# An antibody Fv against the bacterial S23 ribosomal protein

One leucine of the S23 ribosomal protein sits where the heavy and light chains of this antibody meet. Loops from both close around it, on a largely helical surface that mixes hydrophobic and charged side chains.

Target sequence: MMNKEPAKSFTDLLVWQKAHQFVLLAYRFSGNFPSAEIYGLTSQLRRAAVSIPANISEGFKRKGLADKVRLLNIAQGSLEECRYYLILAQDLGYGDSTTLMLHLEDTSKLLESYTKAIQQKLNS

Starting Fv: VH: QVQLVQSGAEVKKPGASVKVSCKAFGYTFTDYDIHWVRQAPGQGLEWVGWIIPDFGNAKYAQKFQGRVTMTRDTSISTAYMELSRLRSDDTAVYYCAREQRGEKGGLVLVWGQGTMVTVSS VL: DIQMTQSPSSVSASVGDRVTIACRASQDFVDGINWYQQRPGKAPQLLIYAADNLESGVPSRFSGSGSGTDFTLTINSLQPEDFATYYCQQDFIVPLTFGGGTKLEIK

Backbone model:
């Protein structure tokens, strides 16, 4: 039985797992957008979505807590971009974003908790 | 009200497989991930894995990788866990559980009633 | 994997007593410790989430505290229905892990 096994890679982080799930769902959702959006909203949503787990991944390897928080804040910004794009996609009639928004909210809460925990460590 | 109803108790021989079902009521099945957790008699709780109902992909604890398969049928709002090559130490109550969304984040679980699986020669 | 160490593994107490159950995580970035109550033959039920937030419908005699790696569940003025097993759970690292449990028995 293993005595102690801390996170070995960013894939062990729950926040990363939920962010990655959101990306998968965002790709499926945006795949139904009109073809005219390939270089518009489709591209913008996918770029913002991928940025969330990408910045979590980069922050995991950073040695300094301040660097980790900075990258996590960038991930939070990309998450808010996604929130806007989901609102826009639904208002344009491209699809029902309800389920995807629920997954985004889960990721948002986990990311905020993770960022706060590191921030508290930094301020102690 | 949110409710998860599991299939009935199973008695199996070593080397067999078991498939436990978990039917969801009171919410949109594809909105929330389903976890499986087991509890051997007199022992604690052990996470087996989870499934994303919308996509159907699953992630398993390393201990169960290669012996467990989690699936679902979205048309009947039902998740399944199949455990193969059963051993006597797989004797446990197997719970399905849905994620509960809270204000503070984190991953809390709302549990089904459990399914006793007994593996005996 | 994050190891969750609960202590004590069991405790005998009387109605009206105050009981404190400890949970320690093997990694210090754990936030979102959840506490479950499990009565014999029943599924676990959520008591406390995110270390110190009481779930709706749970009596106020239950409280949670702690941060970092050290967390506690406190039950003030035990009632007969509180005799059960209590588990902490972390949700920071996959796989999710639970403490070994604390069995609270009537003296």
């Amino acid at each position: 039985m293993m005595n102690k096994e801390p996170a070995k890679s960013f894939t062990d982080l729950l926040v990363w797992q939920k962010a990655h799930q959101f990306v998968l769902l965002a790709y499926r959702f945006s795949g139904n957008f009109p073809s005219a959006e390939i270089y518009g909203l489709t591209s913008q949503l996918r770029r913002a979505a991928v940025s969330i787990p990408a910045n979590i991944s980069e922050g995991f390897k950073r040695k300094g807590l301040a660097d980790k928080v900075r990258l996590l804040n960038i991930a939070q910004g990309s998450l808010e971009e996604c929130r806007y794009y989901l609102i826009l996609a639904q208002d344009l009639g491209y699809g029902d974003s309800t389920t995807l928004m629920l997954h985004l909210e889960d990721t948002s809460k986990l990311l905020e908790s993770y960022t706060k925990a590191i921030q508290q460590k930094l301020n102690s | 009200q949110v409710q998860l109803v599991q299939s009935g108790a199973e008695v199996k021989k070593p080397g067999a497989s078991v498939k436990v079902s978990c039917k969801a009521f009171g919410y949109t099945f594809t909105d929330y991930d389903i976890h499986w957790v087991r509890q051997a008699p007199g022992q604690g709780l052990e996470w087996v894995g989870w499934i994303i109902p919308d996509f159907g992909n699953a992630k398993y604890a390393q201990k169960f990788q290669g012996r467990v398969t989690m699936t679902r049928d979205t048309s009947i709002s039902t998740a399944y866990m199949e455990l193969s090559r059963l051993r006597s130490d797989d004797t446990a109550v197997y719970y399905c559980a849905r994620e509960q969304r809270g204000e503070k984040g984190g991953l809390v679980l709302v549990w089904g009633q459990g399914t006793m699986v007994t593996v005996s020669s | 994997d994050i190891q969750m160490t609960q202590s004590p593994s069991s405790v005998s107490a009387s109605v009206g007593d105050r009981v404190t159950i400890a949970c320690r995580a093997s990694q210090d970035f754990v936030d979102g410790i959840n506490w479950y109550q499990q009565r014999p033959g029943k599924a676990p039920q959520l008591l406390i989430y995110a270390a110190d937030n009481l779930e709706s419908g749970v009596p106020s005699r239950f409280s949670g505290s702690g941060s970092g790696t050290d967390f506690t569940l406190t039950i003030n003025s035990l009632q007969p229905e509180d005799f059960a097993t209590y588990y902490c759970q972390q949700d920071f690292i996959v796989p999710l892990t639970f403490g070994g449990g604390t069995k609270l028995e009537i003296k």

All structures and outcomes here are computed, and none is measured by experiment. Numbering is sequential along each chain. Antibody residues are labelled heavy or light, and the rest belong to the target.

That leucine is Leu14. A helical turn away, Lys18 forms salt bridges with heavy Asp33 and heavy Glu99. Each mutant is built on and compared with the working design, the best one so far.

## Leu14 and the surrounding loops

Heavy Leu107→Asp puts a carboxylate where CDR-H3 rests against Leu14. The mutant comes out far behind in the prediction. The aspartate gains a salt bridge to Lys18 but gives up Leu14, probably a poor trade because that lysine already has acidic partners.

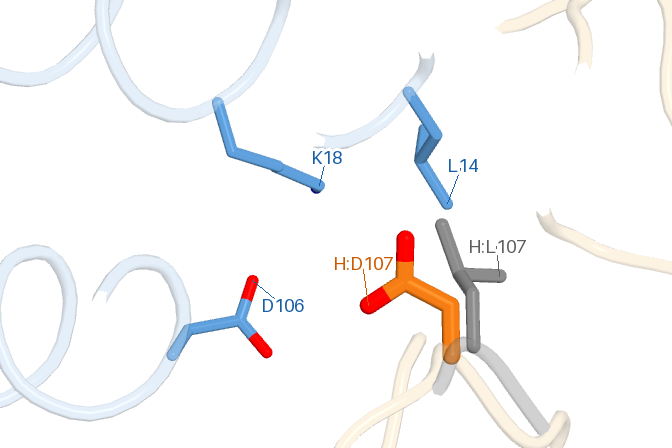
Heavy Leu107→Asp with Leu14, Lys18 and Asp106, showing the old side chain in gray, the new in orange and target residues in blue. Each close-up shows one of several predicted models, with close polar atoms joined by dashes; a bond that most other predictions lack is treated as absent in the text.

Light Phe29→Leu removes a CDR-L1 ring that lies against Lys121. Predicted binding is about the same, and the phenylalanine stays. Leucine finds no lasting contact, which suggests that this packing contributes little.

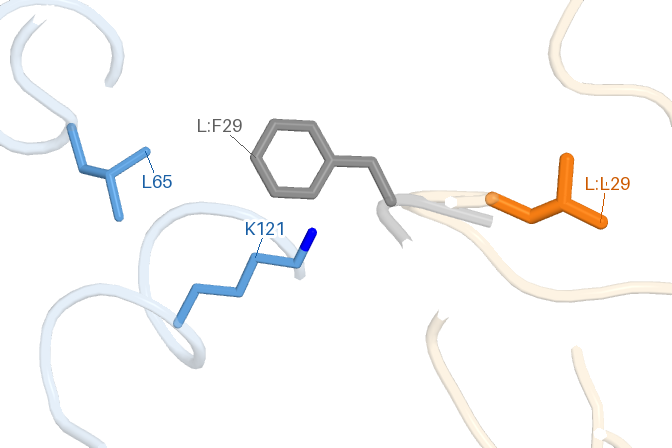
Light Phe29→Leu with target Leu65 and Lys121.

Heavy Gly106→Phe adds a ring where CDR-H3 only grazes Leu110. The modelled interface deteriorates. The phenylalanine never settles against the target, so the contacts offer no clear explanation, though a rigid ring may be awkward for this loop.

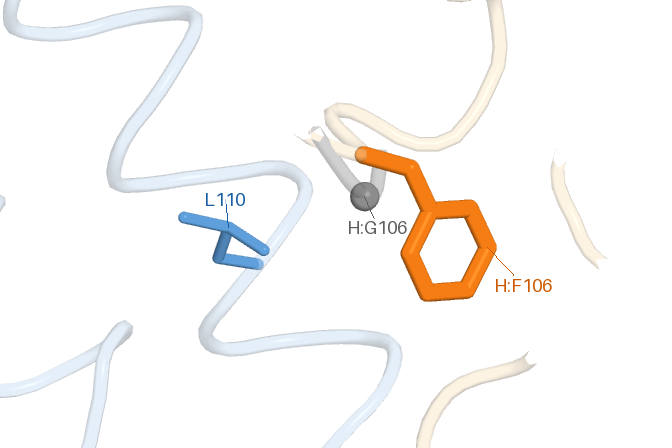
Heavy Gly106→Phe with target Leu110.

## CDR-L3 and the target's N-terminal segment

Light Ile93→Phe enlarges a side chain touching Ala7, Asp12 and Leu13. This mutant is predicted to bind better and becomes the working design. The ring lies on Ala7 and Leu13, perhaps covering them more fully. Distant contacts also shift, with heavy Arg101 exchanging its Asp106 salt bridge for a backbone hydrogen bond to Lys109, so the cause may not be purely local.

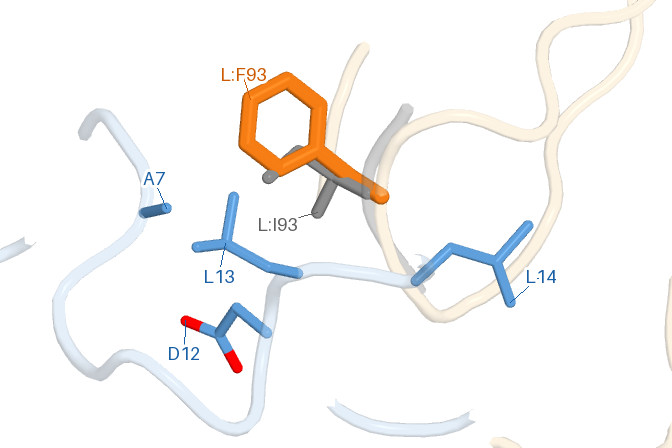
Light Ile93→Phe with target Ala7, Asp12, Leu13 and Leu14.

Light Phe93→Arg replaces that ring on Ala7 and Leu13 with a long, charged side chain. The two come out level in the prediction, and phenylalanine is retained. Arginine lies along Asp12 and Leu13, and heavy Arg101 recovers its salt bridge. Reach may matter more here than aromaticity.

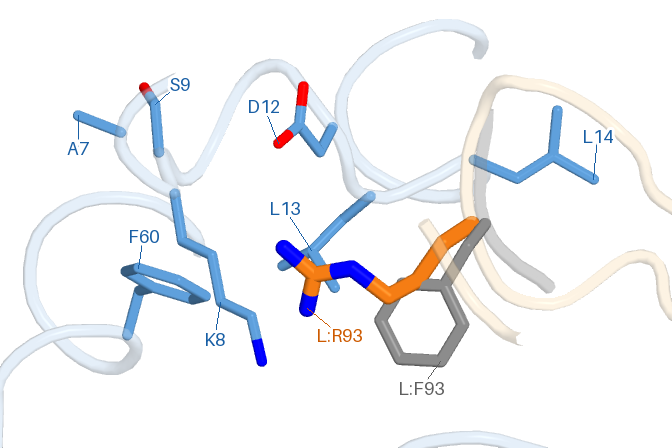
Light Phe93→Arg with target residues including Ala7, Asp12 and Leu13.

Light Leu96→Asp introduces an acid at a position that just brushes Leu14. Binding is predicted to be worse. The aspartate has no stable target partner, and an uncompensated charge beside a hydrophobic patch is plausibly costly.

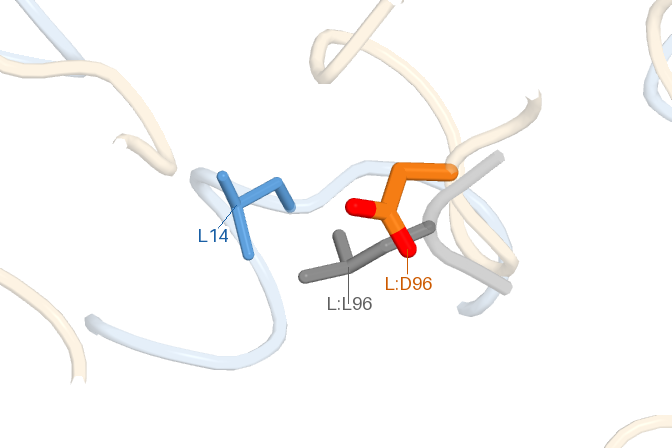
Light Leu96→Asp with target Leu14.

Light Phe92→Leu shrinks a residue that leans on Tyr114 and shares a main-chain hydrogen bond with Leu14. The mutant comes out behind in the prediction. Both interactions survive, so the smaller side chain may simply cover Tyr114 less well. Neighbouring light Asp91 also loses its packing against Leu14.

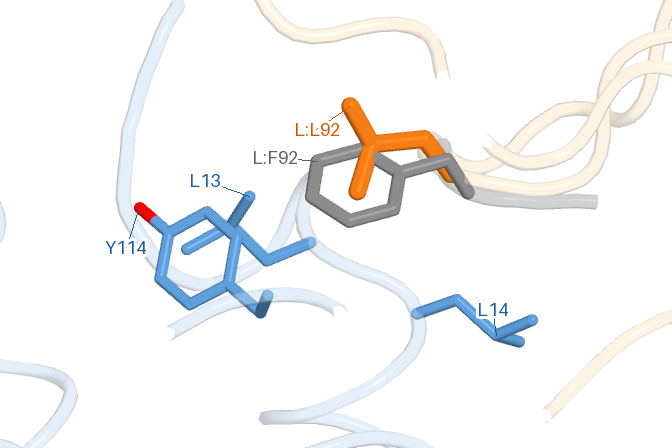
Light Phe92→Leu with target Leu13, Leu14 and Tyr114.

## The heavy chain around Gln21 and Leu25

Heavy Thr30→Ile/Ile52→Leu changes a CDR-H1 residue that skims Thr99 and His103, along with a CDR-H2 residue resting on Gln21. The modelled interface improves, and both edits enter the working design. Heavy Ile30 now sits against Thr99, while heavy Leu52 spans Gln21 and Leu25. Extra nonpolar contact is the likely reason, but neither edit can be credited alone.

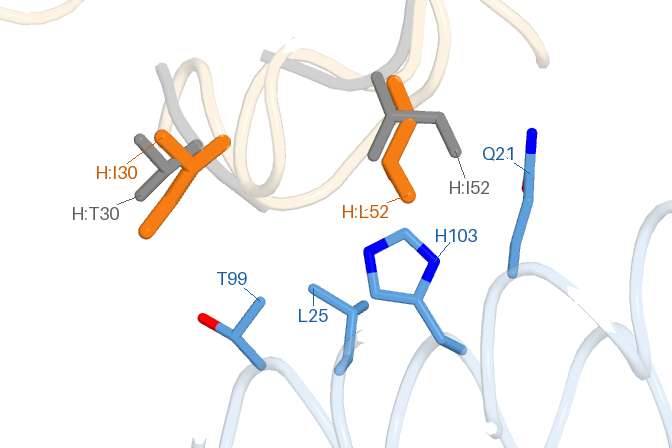
Heavy Thr30→Ile/Ile52→Leu with target Gln21, Leu25, Thr99 and His103.

Heavy Leu52→Asp/Asp54→Glu replaces that leucine on Gln21 and Leu25. It also lengthens an aspartate that touches Leu25 and holds Arg28 through a salt bridge and a backbone hydrogen bond. The mutant is predicted to bind much worse. Heavy Asp52 hydrogen-bonds to Gln21 but leaves Leu25, while heavy Glu54 keeps Leu25 and loses both links to Arg28. Either loss could be responsible, and keeping the negative charge is not enough to preserve the salt bridge here.

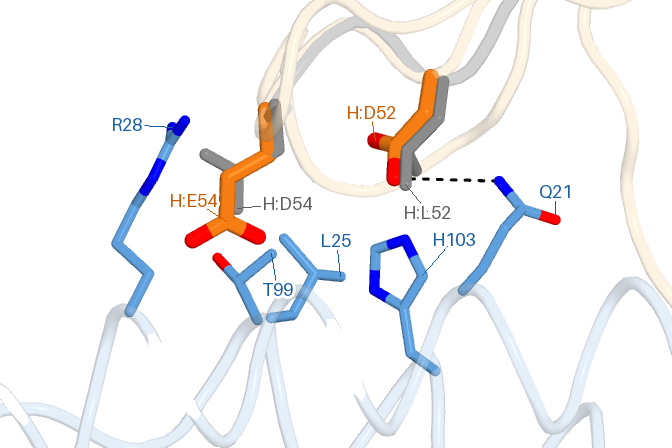
Heavy Leu52→Asp/Asp54→Glu with target residues including Gln21, Leu25 and Arg28.

## The CDR3 loops near Leu110

Light Asp91→Tyr/Phe93→Tyr alters an acid at the fringe of Leu14 and the ring now resting on Asp12 and Leu13. The prediction hardly moves, and neither edit is kept. Light Tyr91 reaches Leu14 and Leu110, and light Tyr93 adds Ala7, while heavy Ile30 slips off Thr99. Gains and losses may cancel, so new contacts alone are a poor guide.

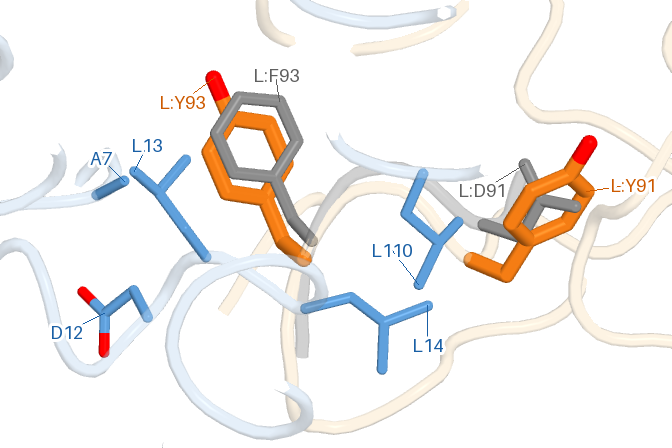
Light Asp91→Tyr/Phe93→Tyr with target Ala7, Asp12, Leu13, Leu14 and Leu110.

Heavy Gly106→Leu returns to the glycine that grazes Leu110. The modelled interface is essentially unchanged, so glycine remains. Leucine makes the same glancing contact. It seems easier to accommodate than the earlier phenylalanine, although that was tried in a different working design.

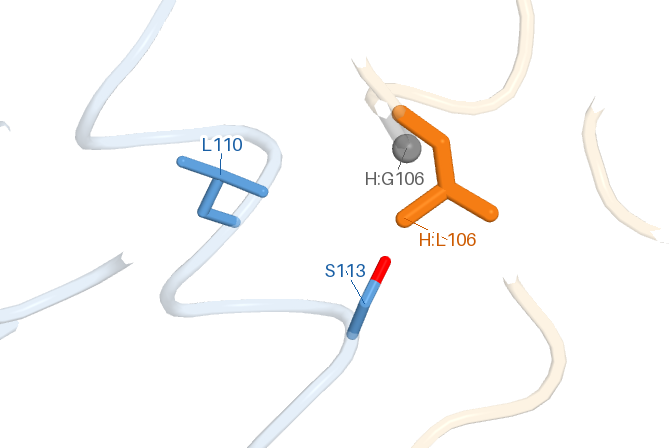
Heavy Gly106→Leu with target Leu110 and Ser113.

## Along the helix from Gln17 to Arg28

Heavy Phe55→Tyr adds a hydroxyl to the ring covering Leu24, Leu25 and Arg28. The mutant is predicted to bind about equally and is set aside. Tyrosine loses Arg28 but keeps both leucines, which are probably the ring's more important partners.

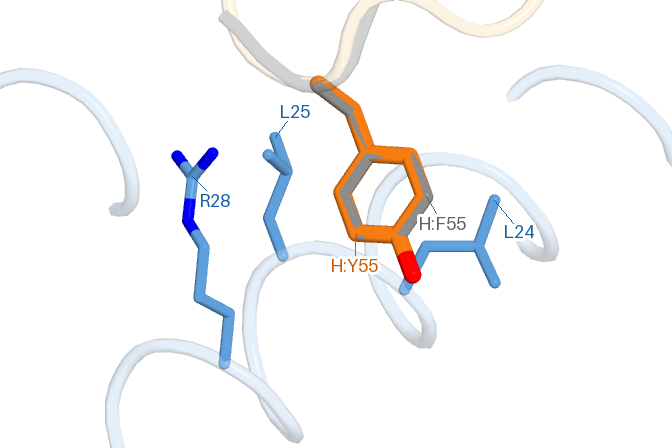
Heavy Phe55→Tyr with target Leu24, Leu25 and Arg28.

Light Val94→Leu extends a CDR-L3 residue that touches Leu14 and hydrogen-bonds to Asp12, backbone to backbone. It comes out ahead in the prediction and joins the working design. Leucine preserves both interactions and reaches Gln17, while heavy Trp50 picks up Gln21. The extra carbon probably fills space where the two chains meet the helix.

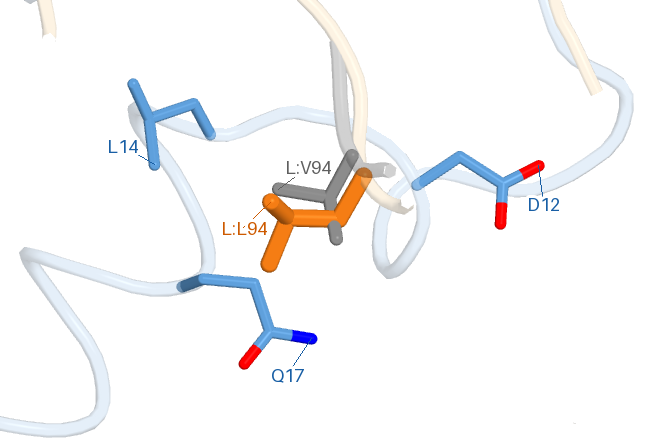
Light Val94→Leu with target Asp12, Leu14 and Gln17.

Heavy Lys59→Asn shortens and neutralises a CDR-H2 side chain lying against Gln17. Predicted binding holds steady, and lysine stays. Asparagine scarcely reaches Gln17, suggesting that this contact is dispensable.

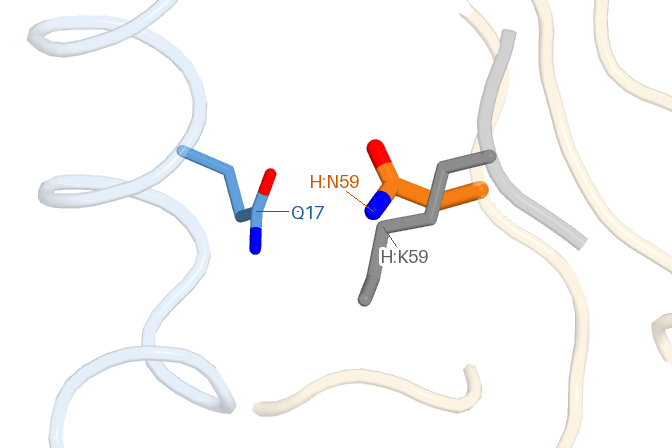
Heavy Lys59→Asn with target Gln17.

Heavy Leu52→Tyr puts an aromatic ring in place of the leucine on Gln21 and Leu25. Here the modelled interface deteriorates. Tyrosine keeps both partners and adds His103, but packing is lost between heavy Asp31 and Leu102, heavy Trp50 and Gln21, and heavy Asp54 and Leu25. The ring appears to crowd its neighbours off the target.

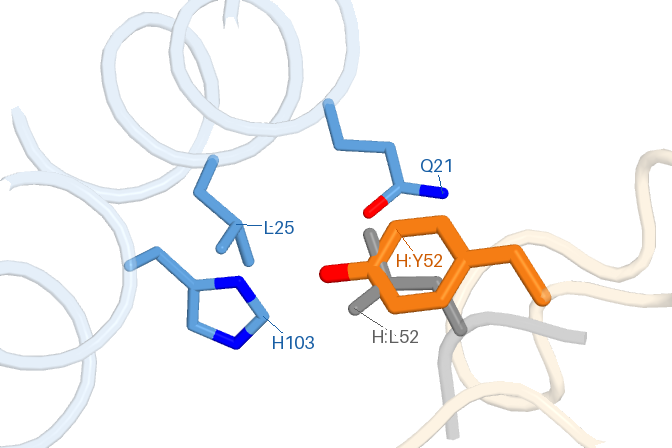
Heavy Leu52→Tyr with target Gln21, Leu25 and His103.

## The whole interface

The best design carries heavy Thr30→Ile/Ile52→Leu and light Ile93→Phe/Val94→Leu. It is predicted to bind far better than the starting Fv, and its interface is modelled with confidence.

Final Fv: VH: QVQLVQSGAEVKKPGASVKVSCKAFGYTFIDYDIHWVRQAPGQGLEWVGWILPDFGNAKYAQKFQGRVTMTRDTSISTAYMELSRLRSDDTAVYYCAREQRGEKGGLVLVWGQGTMVTVSS VL: DIQMTQSPSSVSASVGDRVTIACRASQDFVDGINWYQQRPGKAPQLLIYAADNLESGVPSRFSGSGSGTDFTLTINSLQPEDFATYYCQQDFFLPLTFGGGTKLEIK

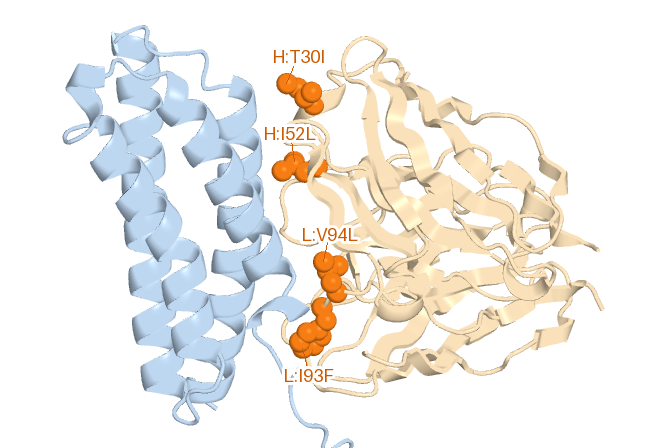
The final complex, with the target pale blue, the antibody pale orange and side chains that differ from the start as orange spheres.

Around Leu13 and Leu14, the predictions favor hydrophobic cover: leucines at heavy 107 and light 94, phenylalanine at light 92, and a large side chain at light 93. Main-chain hydrogen bonds from CDR-L3 to Asp12 and Leu14 frame this patch. Further along the helix, they favor a medium aliphatic residue at heavy 52, introduced together with heavy Ile30, and accept either phenylalanine or tyrosine at heavy 55.

The favored model also pairs heavy Asp33 and heavy Glu99 with Lys18, heavy Asp54 with Arg28, heavy Arg101 with Asp106, and light Asp28 with Lys121, although no mutant tests these salt bridges singly. The predictions argue against acids at heavy 107 or light 96, the combination of heavy Asp52 and heavy Glu54, and bulky rings at heavy 52 or heavy 106. They favor extending nonpolar contact modestly, in places where the surrounding residues leave room.